A tyrosine flanked by lysines stood out in this site on the Cro/C1-type HTH DNA-binding domain-containing protein from Eubacteriales. It lay against the third helix of a 75-residue minibinder, which was altered by one or two substitutions at a time. All structures here were modelled, so every effect on binding is a prediction rather than a measurement.

Target sequence: MAVNFLEKLNFMMGKSGLTKYSLSKASGIPYTTVDGWYKKKCEGPKLNTLRKLAKYFETSIDFWVDDGSAEELLDDEIHHLAEQYHQLSEENRAILRKTAETLLEGQAACR

Starting binder: SDFAELAEEVLEFLPNASIADSAIAIFNLLQIFRLELAARRAPDPEERRRDLEDARDFKRTLRRHIRRARRRRRQ

Co-folded model of the target and the binder:
């Protein structure tokens, strides 16, 4: 298994609002296989499983097996926002973090 | 609560994190929050159990991510 497979998977699932169960249903990967990746029993996804991940998320197979940079996970807007965050003073970072928390709580309450 | 403790850990982590590590942490924290809220609203006990299990699994992965990222910064 690539060193960052679960990090990549969690990132893609988080962007799409997926659970392990909904990923299983949508991708055609058995739930026990998806759950197994998190339960320390994973020897790495098999080729058929990688094809299903690549098809569903519209990625190459190499994306999932490559030890490559997590920066390829970012779209331009997220990358730019993260850069702006790191350029802020600590005082302004704290303000941004509190604002983001408030917005996230508001969105969850509305749904 | 356990989510609040994790959120504070993420917030302390972000100022010293790379851009990519920050994005991963933020999206994982958002997903954990959504799962715990979904579990509270779930009408089916089995769906609630799965959502809470997912949240626990994602919390473990996020804490591991933060530890690895901090270790890389020290090296």
């Amino acid at each position: 298994m690539a060193v960052n497979f679960l990090e990549k998977l969690n990132f893609m699932m988080g962007k799409s609002g997926l659970t392990k169960y909904s990923l299983s249903k949508a991708s055609g990967i058995p739930y026990t296989t998806v759950d197994g990746w998190y339960k320390k029993k994973c020897e790495g996804p098999k080729l058929n499983t990688l094809r299903k991940l690549a098809k569903y998320f519209e990625t190459s197979i190499d994306f999932w097996v490559d030890d490559g940079s997590a920066e390829e996970l970012l779209d331009d807007e997220i990358h730019h926002l993260a850069e702006q965050y790191h350029q802020l003073s600590e005082e302004n970072r704290a303000i941004l973090r509190k604002t983001a928390e408030t917005l996230l709580e508001g969105q969850a309450a509305c749904r | 609560s356990d989510f609040a403790e994790l959120a504070e850990e993420v917030l302390e982590f972000l100022p010293n994190a790379s851009i990519a590590d920050s994005a991963i942490a933020i999206f994982n924290l958002l997903q954990i929050f959504r799962l715990e809220l979904a579990a509270r609203r779930a009408p089916d006990p089995e769906e609630r159990r799965r959502d809470l299990e997912d949240a626990r699994d994602f919390k473990r992965t996020l804490r591991r991510h933060i530890r690895r990222a901090r270790r890389r910064r020290r090296q």

At the start, the binder's first helix touched target Y85 and R97, and its second crossed both the target's first helix and its C-terminal helices. The third ran from target Y21 past K20, Y38 and K39 to L6 and E7. Every substitution was made in the binder, on the best design so far.

The first design, F58I in helix 3, was a poorer predicted binder than the start. The phenylalanine had rested against target N10, M13 and Y38, whereas isoleucine reached only N10, probably being too short to span the patch. Binder P15 gained a contact with target R93, but binder N28 lost its hydrogen bond to target N10.

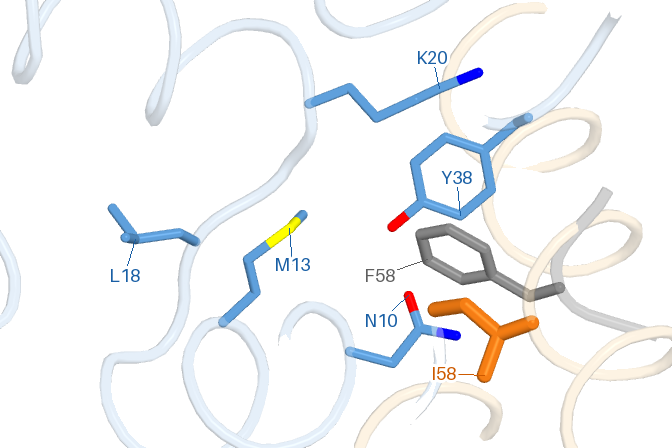
F58I is shown with the old side chain in gray, the new one in orange, and target N10, M13, L18, K20 and Y38 in blue. Here and below, any dashes link polar atoms that lie close in one sampled model; a bond that most other predictions lack is treated as absent in the text.

L14H in helix 1, together with Q31I in helix 2, was disfavored by the calculation. Binder L14 had touched target Y85, while Q31 had lain over target G14 and hydrogen-bonded to the backbone of L18. An isoleucine side chain cannot make that bond, but the model could not place this design reliably, and neither substitution could be singled out.

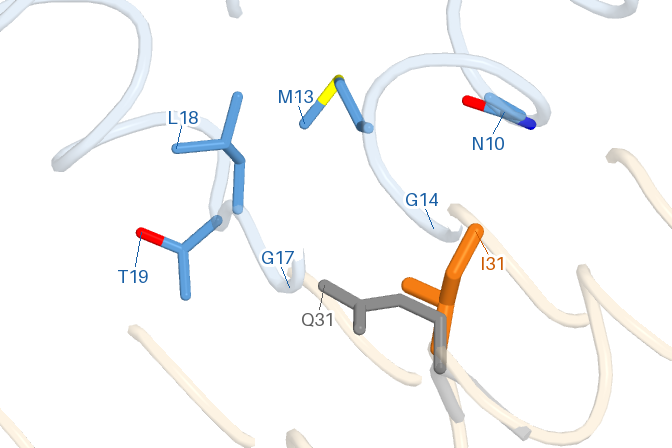
Q31I is shown near target N10, M13, G14, G17, L18 and T19, with the variant laid onto the earlier design's pose.

Pairing S22N in helix 2 with F58L made the design far less likely to bind, by the model. Binder S22 had hydrogen-bonded to target H86, and the F58 ring had reached target M13 and Y38. No dependable arrangement of the complex emerged. The longer amide, the loss of the ring, or both may have been responsible.

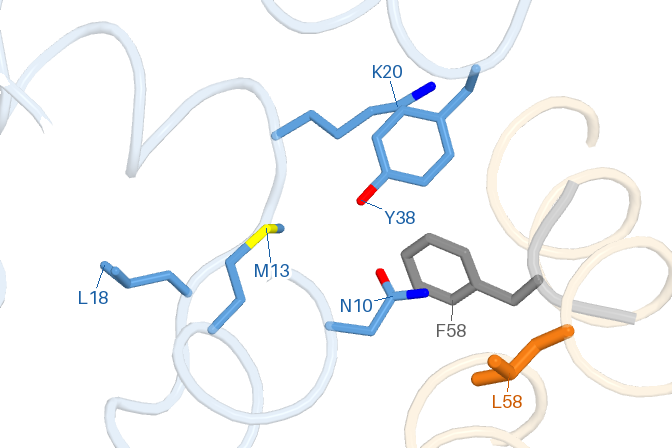
F58L is shown among target N10, M13, L18, K20 and Y38.

E47A and D54Q, both in helix 3, were predicted to be very harmful together. Binder E47 had made no lasting contact, but D54 had held target K20 through a salt bridge and a hydrogen bond to its backbone. Removing the charge beside that lysine seemed the likelier cause, although the new design's position was uncertain and D54Q was not tried alone.

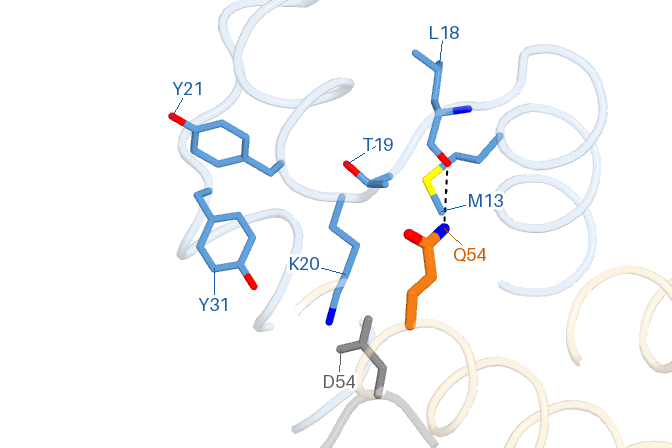
D54Q is shown beside target T19, K20, Y21 and Y31.

T61V in helix 3 was favored by the calculation and replaced the start as the best design so far. Threonine had touched only target L6, while valine nestled among L6, E7, N10 and Y38. The two side chains have nearly the same shape, so exchanging a hydroxyl for a methyl probably suited the nonpolar surfaces of the target's leucine and tyrosine.

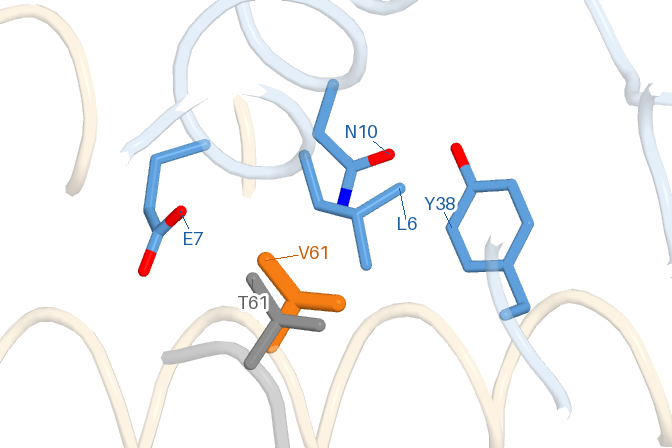
T61V is shown with target L6, E7, N10 and Y38.

F33S in helix 2 was predicted to be harmless, but brought no gain and was not kept. In the best design so far, the ring only grazed target L104, Q107 and A108, and serine just brushed Q107. Elsewhere, binder L35 met target T19 and binder F58 met target K20. So loosely placed a ring apparently contributed little.

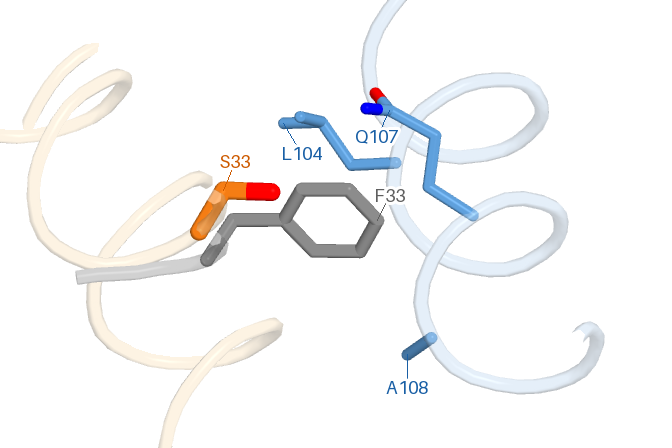
F33S is shown facing target L104, Q107 and A108.

F33L gave an equally good predicted binder, and phenylalanine stayed. Leucine settled against target E101 and L104, replacing the ring's glancing contacts with firmer ones. That closer fit earned nothing, suggesting that this edge of the interface was fairly indifferent to the side chain offered.

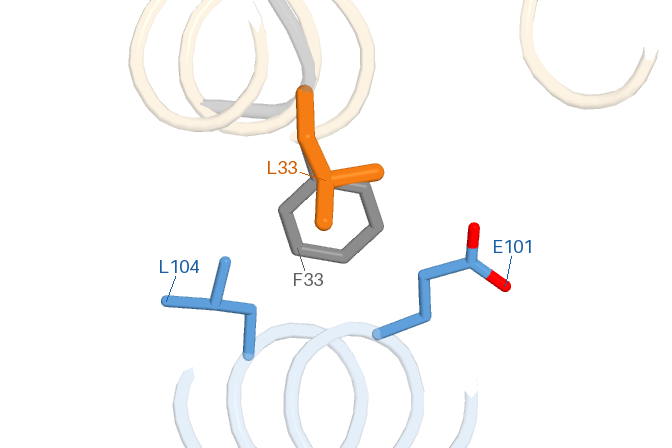
F33L is shown with target E101 and L104, with the old binder laid onto the new pose.

R68I, late in helix 3, was neither favored nor disfavored by the calculation and was set aside. Arginine had formed a salt bridge with target E7 and a hydrogen bond to the backbone of V3, while isoleucine made no persistent contact. Binder R64 also lost its salt bridge to E7. A new hydrogen bond from binder H65 to that glutamate may have compensated, and exposed salt bridges often add little in any case.

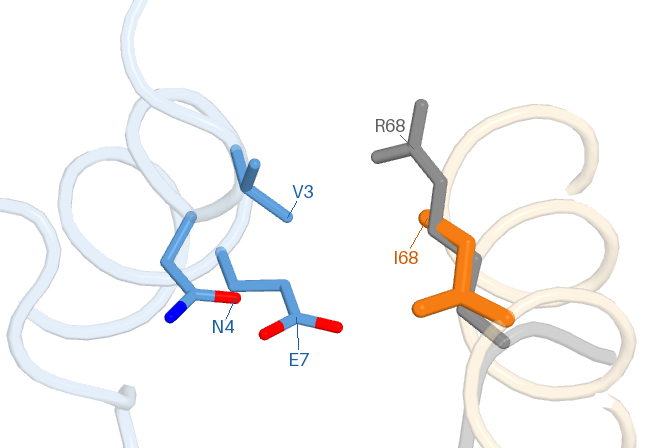
R68I is shown near target V3, N4 and E7.

With F58P, the design became a far poorer predicted binder. The ring that had covered target N10, M13 and Y38 was gone, and the binder could no longer be positioned with confidence. Proline lacks the backbone NH needed for helical hydrogen bonding, so it may also have distorted helix 3 in the middle of its binding face.

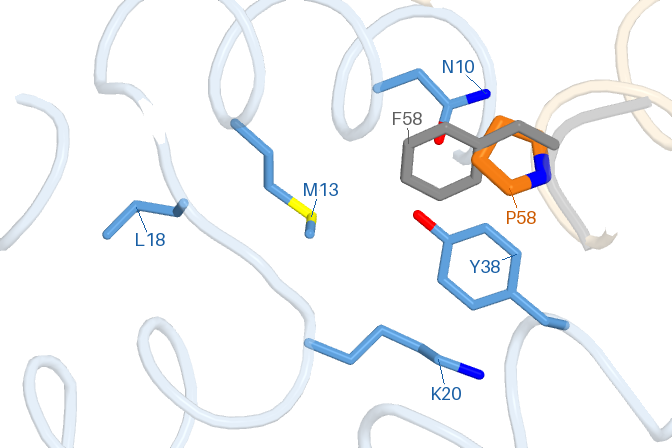
F58P is shown with target N10, M13, L18, K20 and Y38.

F33Q with R41Y, both in helix 2, left the design about as likely to bind, by the model, and neither was retained. Binder F33 had skimmed the target around L104, and R41 had only just reached target R111. Neither replacement kept a regular contact, consistent with both positions being peripheral.

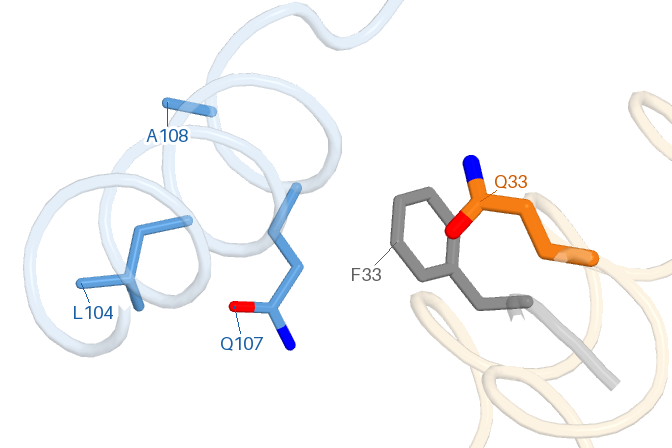
F33Q is shown opposite target L104, Q107 and A108.

E53D in helix 3 was predicted to be helpful and joined T61V in the best design so far. Glutamate had formed a salt bridge with target K39, whereas aspartate paired with both K20 and K39. Either acid sat near the like charge of target D35. The shorter side chain seemed to place the same negative charge more usefully between the lysines.

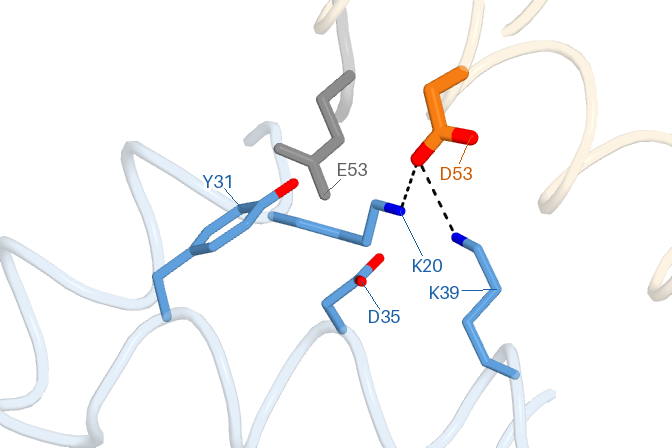
E53D is shown among target K20, Y31, D35 and K39.

The calculation strongly disfavored D57E combined with V61E in helix 3. Binder D57 had bridged target K20 and K39 while lying against Y38, and V61 had occupied the space by target L6 and Y38. The new complex was too uncertain to read contacts from. Glutamate at 61 would bring a charge into a partly nonpolar spot beside target E7, and a longer acid at 57 might overshoot the lysines, but these effects were not separated.

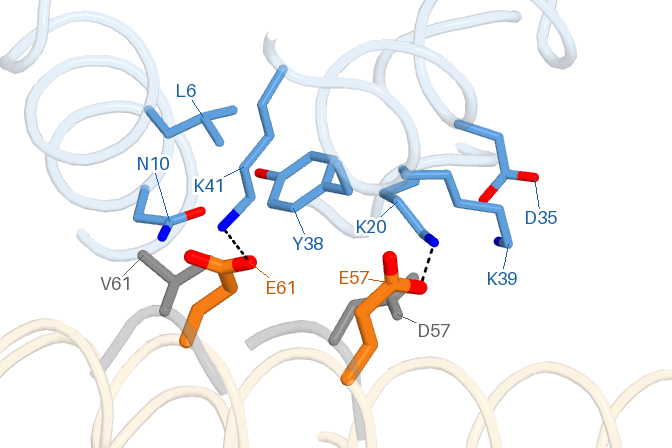
D57E and V61E are shown with target L6, N10, K20, D35, Y38, K39 and K41.

I19M in helix 2, together with V61I, was predicted to be harmless, without a benefit to carry forward. Binder I19 had contacted target H79 and E83, while methionine only brushed L74. Isoleucine at 61 kept target L6, E7 and Y38 but not N10, and binder R60 gained a hydrogen bond to the backbone of target Y38. A slightly larger nonpolar side chain appeared to fit at 61, though opposing effects could have cancelled.

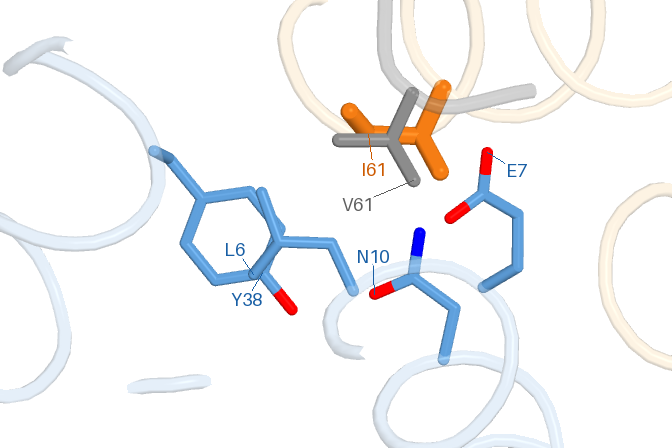
V61I is shown beside target L6, E7, N10 and Y38.

V61S made the design less likely to bind, by the model. Serine hydrogen-bonded to target N10 but gave up valine's contacts with L6, E7 and Y38, and binder N28 lost its own hydrogen bond to N10. As with the original threonine, a hydroxyl seemed a poor exchange for nonpolar bulk here.

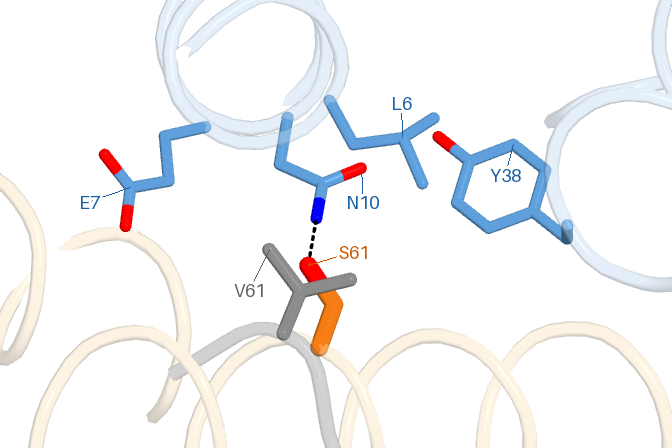
V61S is shown among target L6, E7, N10 and Y38.

D54E with H65F, both in helix 3, produced a much poorer predicted binder. Glutamate still lay against target K20 and bonded to its backbone, and it also touched T19, but the salt bridge to K20 disappeared. Phenylalanine contacted target E7 as histidine had, and binder R68 gained a contact with target V3. The longer acid may have carried its charge out of position, although a nonpolar ring beside E7 could also have contributed.

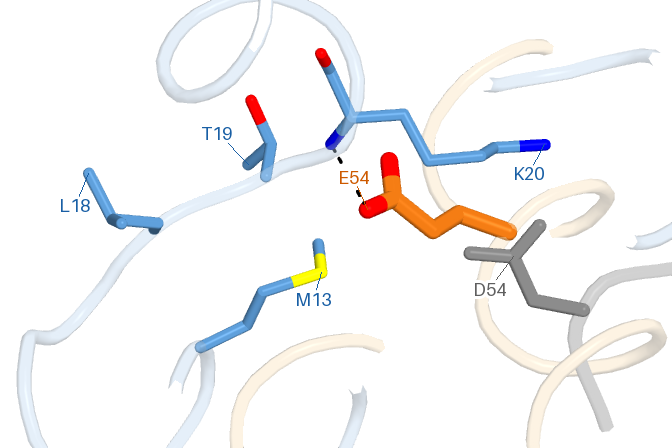
D54E is shown next to target M13, L18, T19 and K20.

F27T and Q31N in helix 2 were together favored by the calculation, and both entered the best design so far. Threonine kept the phenylalanine's contacts with target F11 and K15, lost I78 and added G14. Asparagine, like glutamine, lay over target G14 and hydrogen-bonded to the backbone of L18. Binder F58 also gained target K20, and binder R68 came to rest against target V3. Smaller side chains may have let the helix sit more snugly over the glycine, but the credit belonged to the pair.

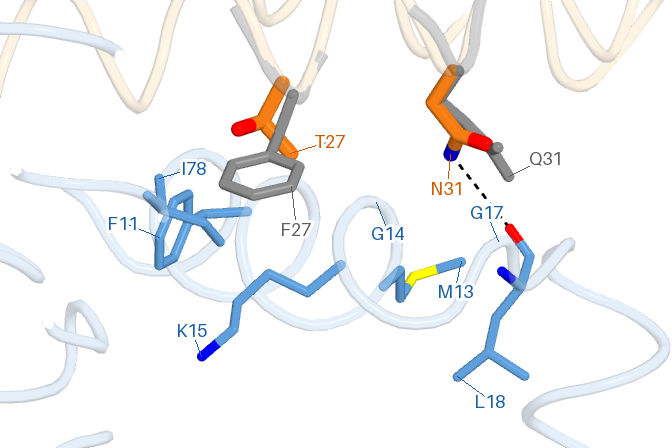
F27T and Q31N are shown with target F11, M13, G14, K15, G17, L18 and I78.

F58Q was predicted to be harmful. The ring had by now been touching target N10, M13, K20 and Y38, of which glutamine retained only N10. Other contacts went too: binder I24 with target F11, binder T27 with target G14, and the close fit of binder D57 against target K39. A flexible polar side chain apparently could not replace the broad aromatic surface, which may also have helped seat the surrounding interface.

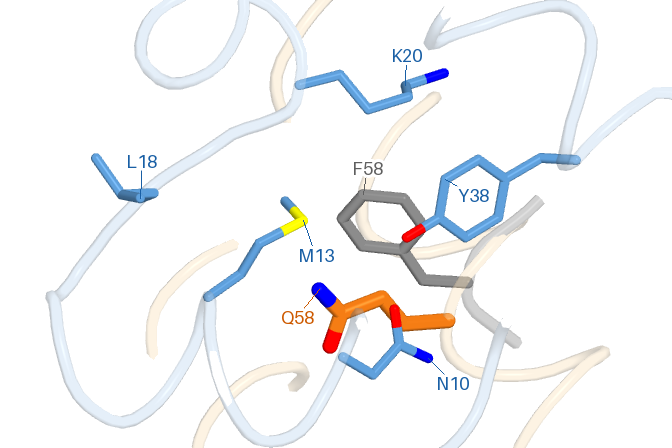
F58Q is shown beside target N10, M13, L18, K20 and Y38.

R50M, early in helix 3, gave a comparable predicted binder and was not adopted. Arginine had leaned on target Y21, and methionine reached both Y21 and Y31, suggesting that the charge was dispensable. Elsewhere, gains such as a salt bridge from binder E8 to target R97 came alongside losses, including the contacts of binder R68 with target V3.

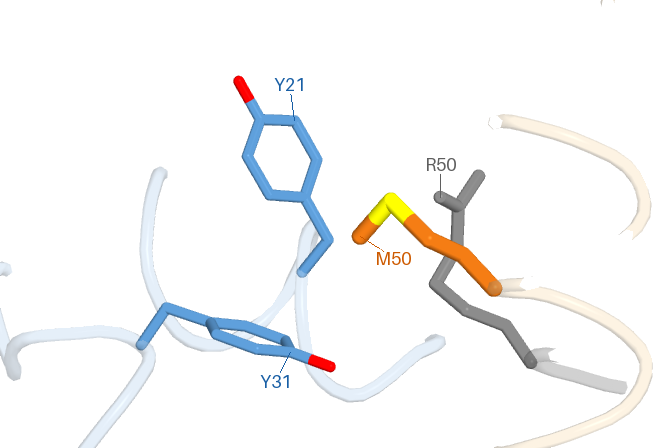
R50M is shown with target Y21 and Y31.

The best design overall carried F27T, Q31N, E53D and T61V. It was a far better predicted binder than the start, and its interface was modelled with confidence.

Final binder: SDFAELAEEVLEFLPNASIADSAIAITNLLNIFRLELAARRAPDPEERRRDLDDARDFKRVLRRHIRRARRRRRQ

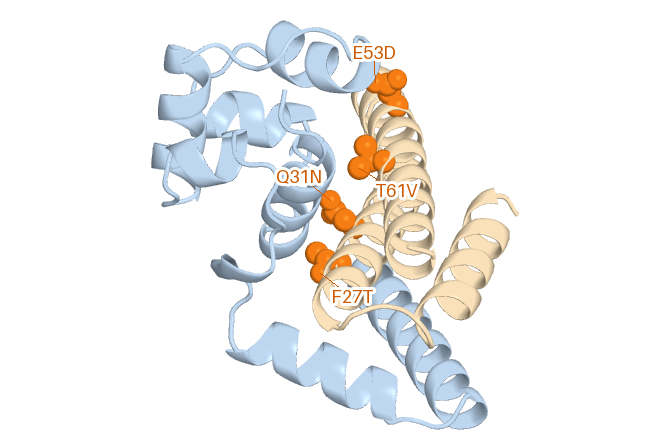
The whole final complex is shown with the target in pale blue, the binder in pale orange, and the side chains that differ from the start as orange spheres.

Taken together, the predictions favored a binder whose third helix combined close nonpolar packing with short acids. Position 58 did best with phenylalanine against target N10, M13, K20 and Y38. Position 61 called for a branched nonpolar side chain by target L6 and Y38: valine, or perhaps isoleucine. Aspartates at binder 53, 54 and 57 matched the lysine pair of target K20 and K39, although the preference over glutamate was isolated only at 53. On helix 2, the model preferred the compact pairing of T27 and N31 over target G14, with the hydrogen bond to the target L18 backbone preserved.

Binder positions 33, 41, 50 and 68 tolerated the substitutions tried without predicted gain. The calculations argued against giving up the ring at 58, especially for proline, and against polar side chains at 61. From paired substitutions only, they also cautioned against neutralizing or lengthening binder D54, lengthening D57, and combining L14H with Q31I.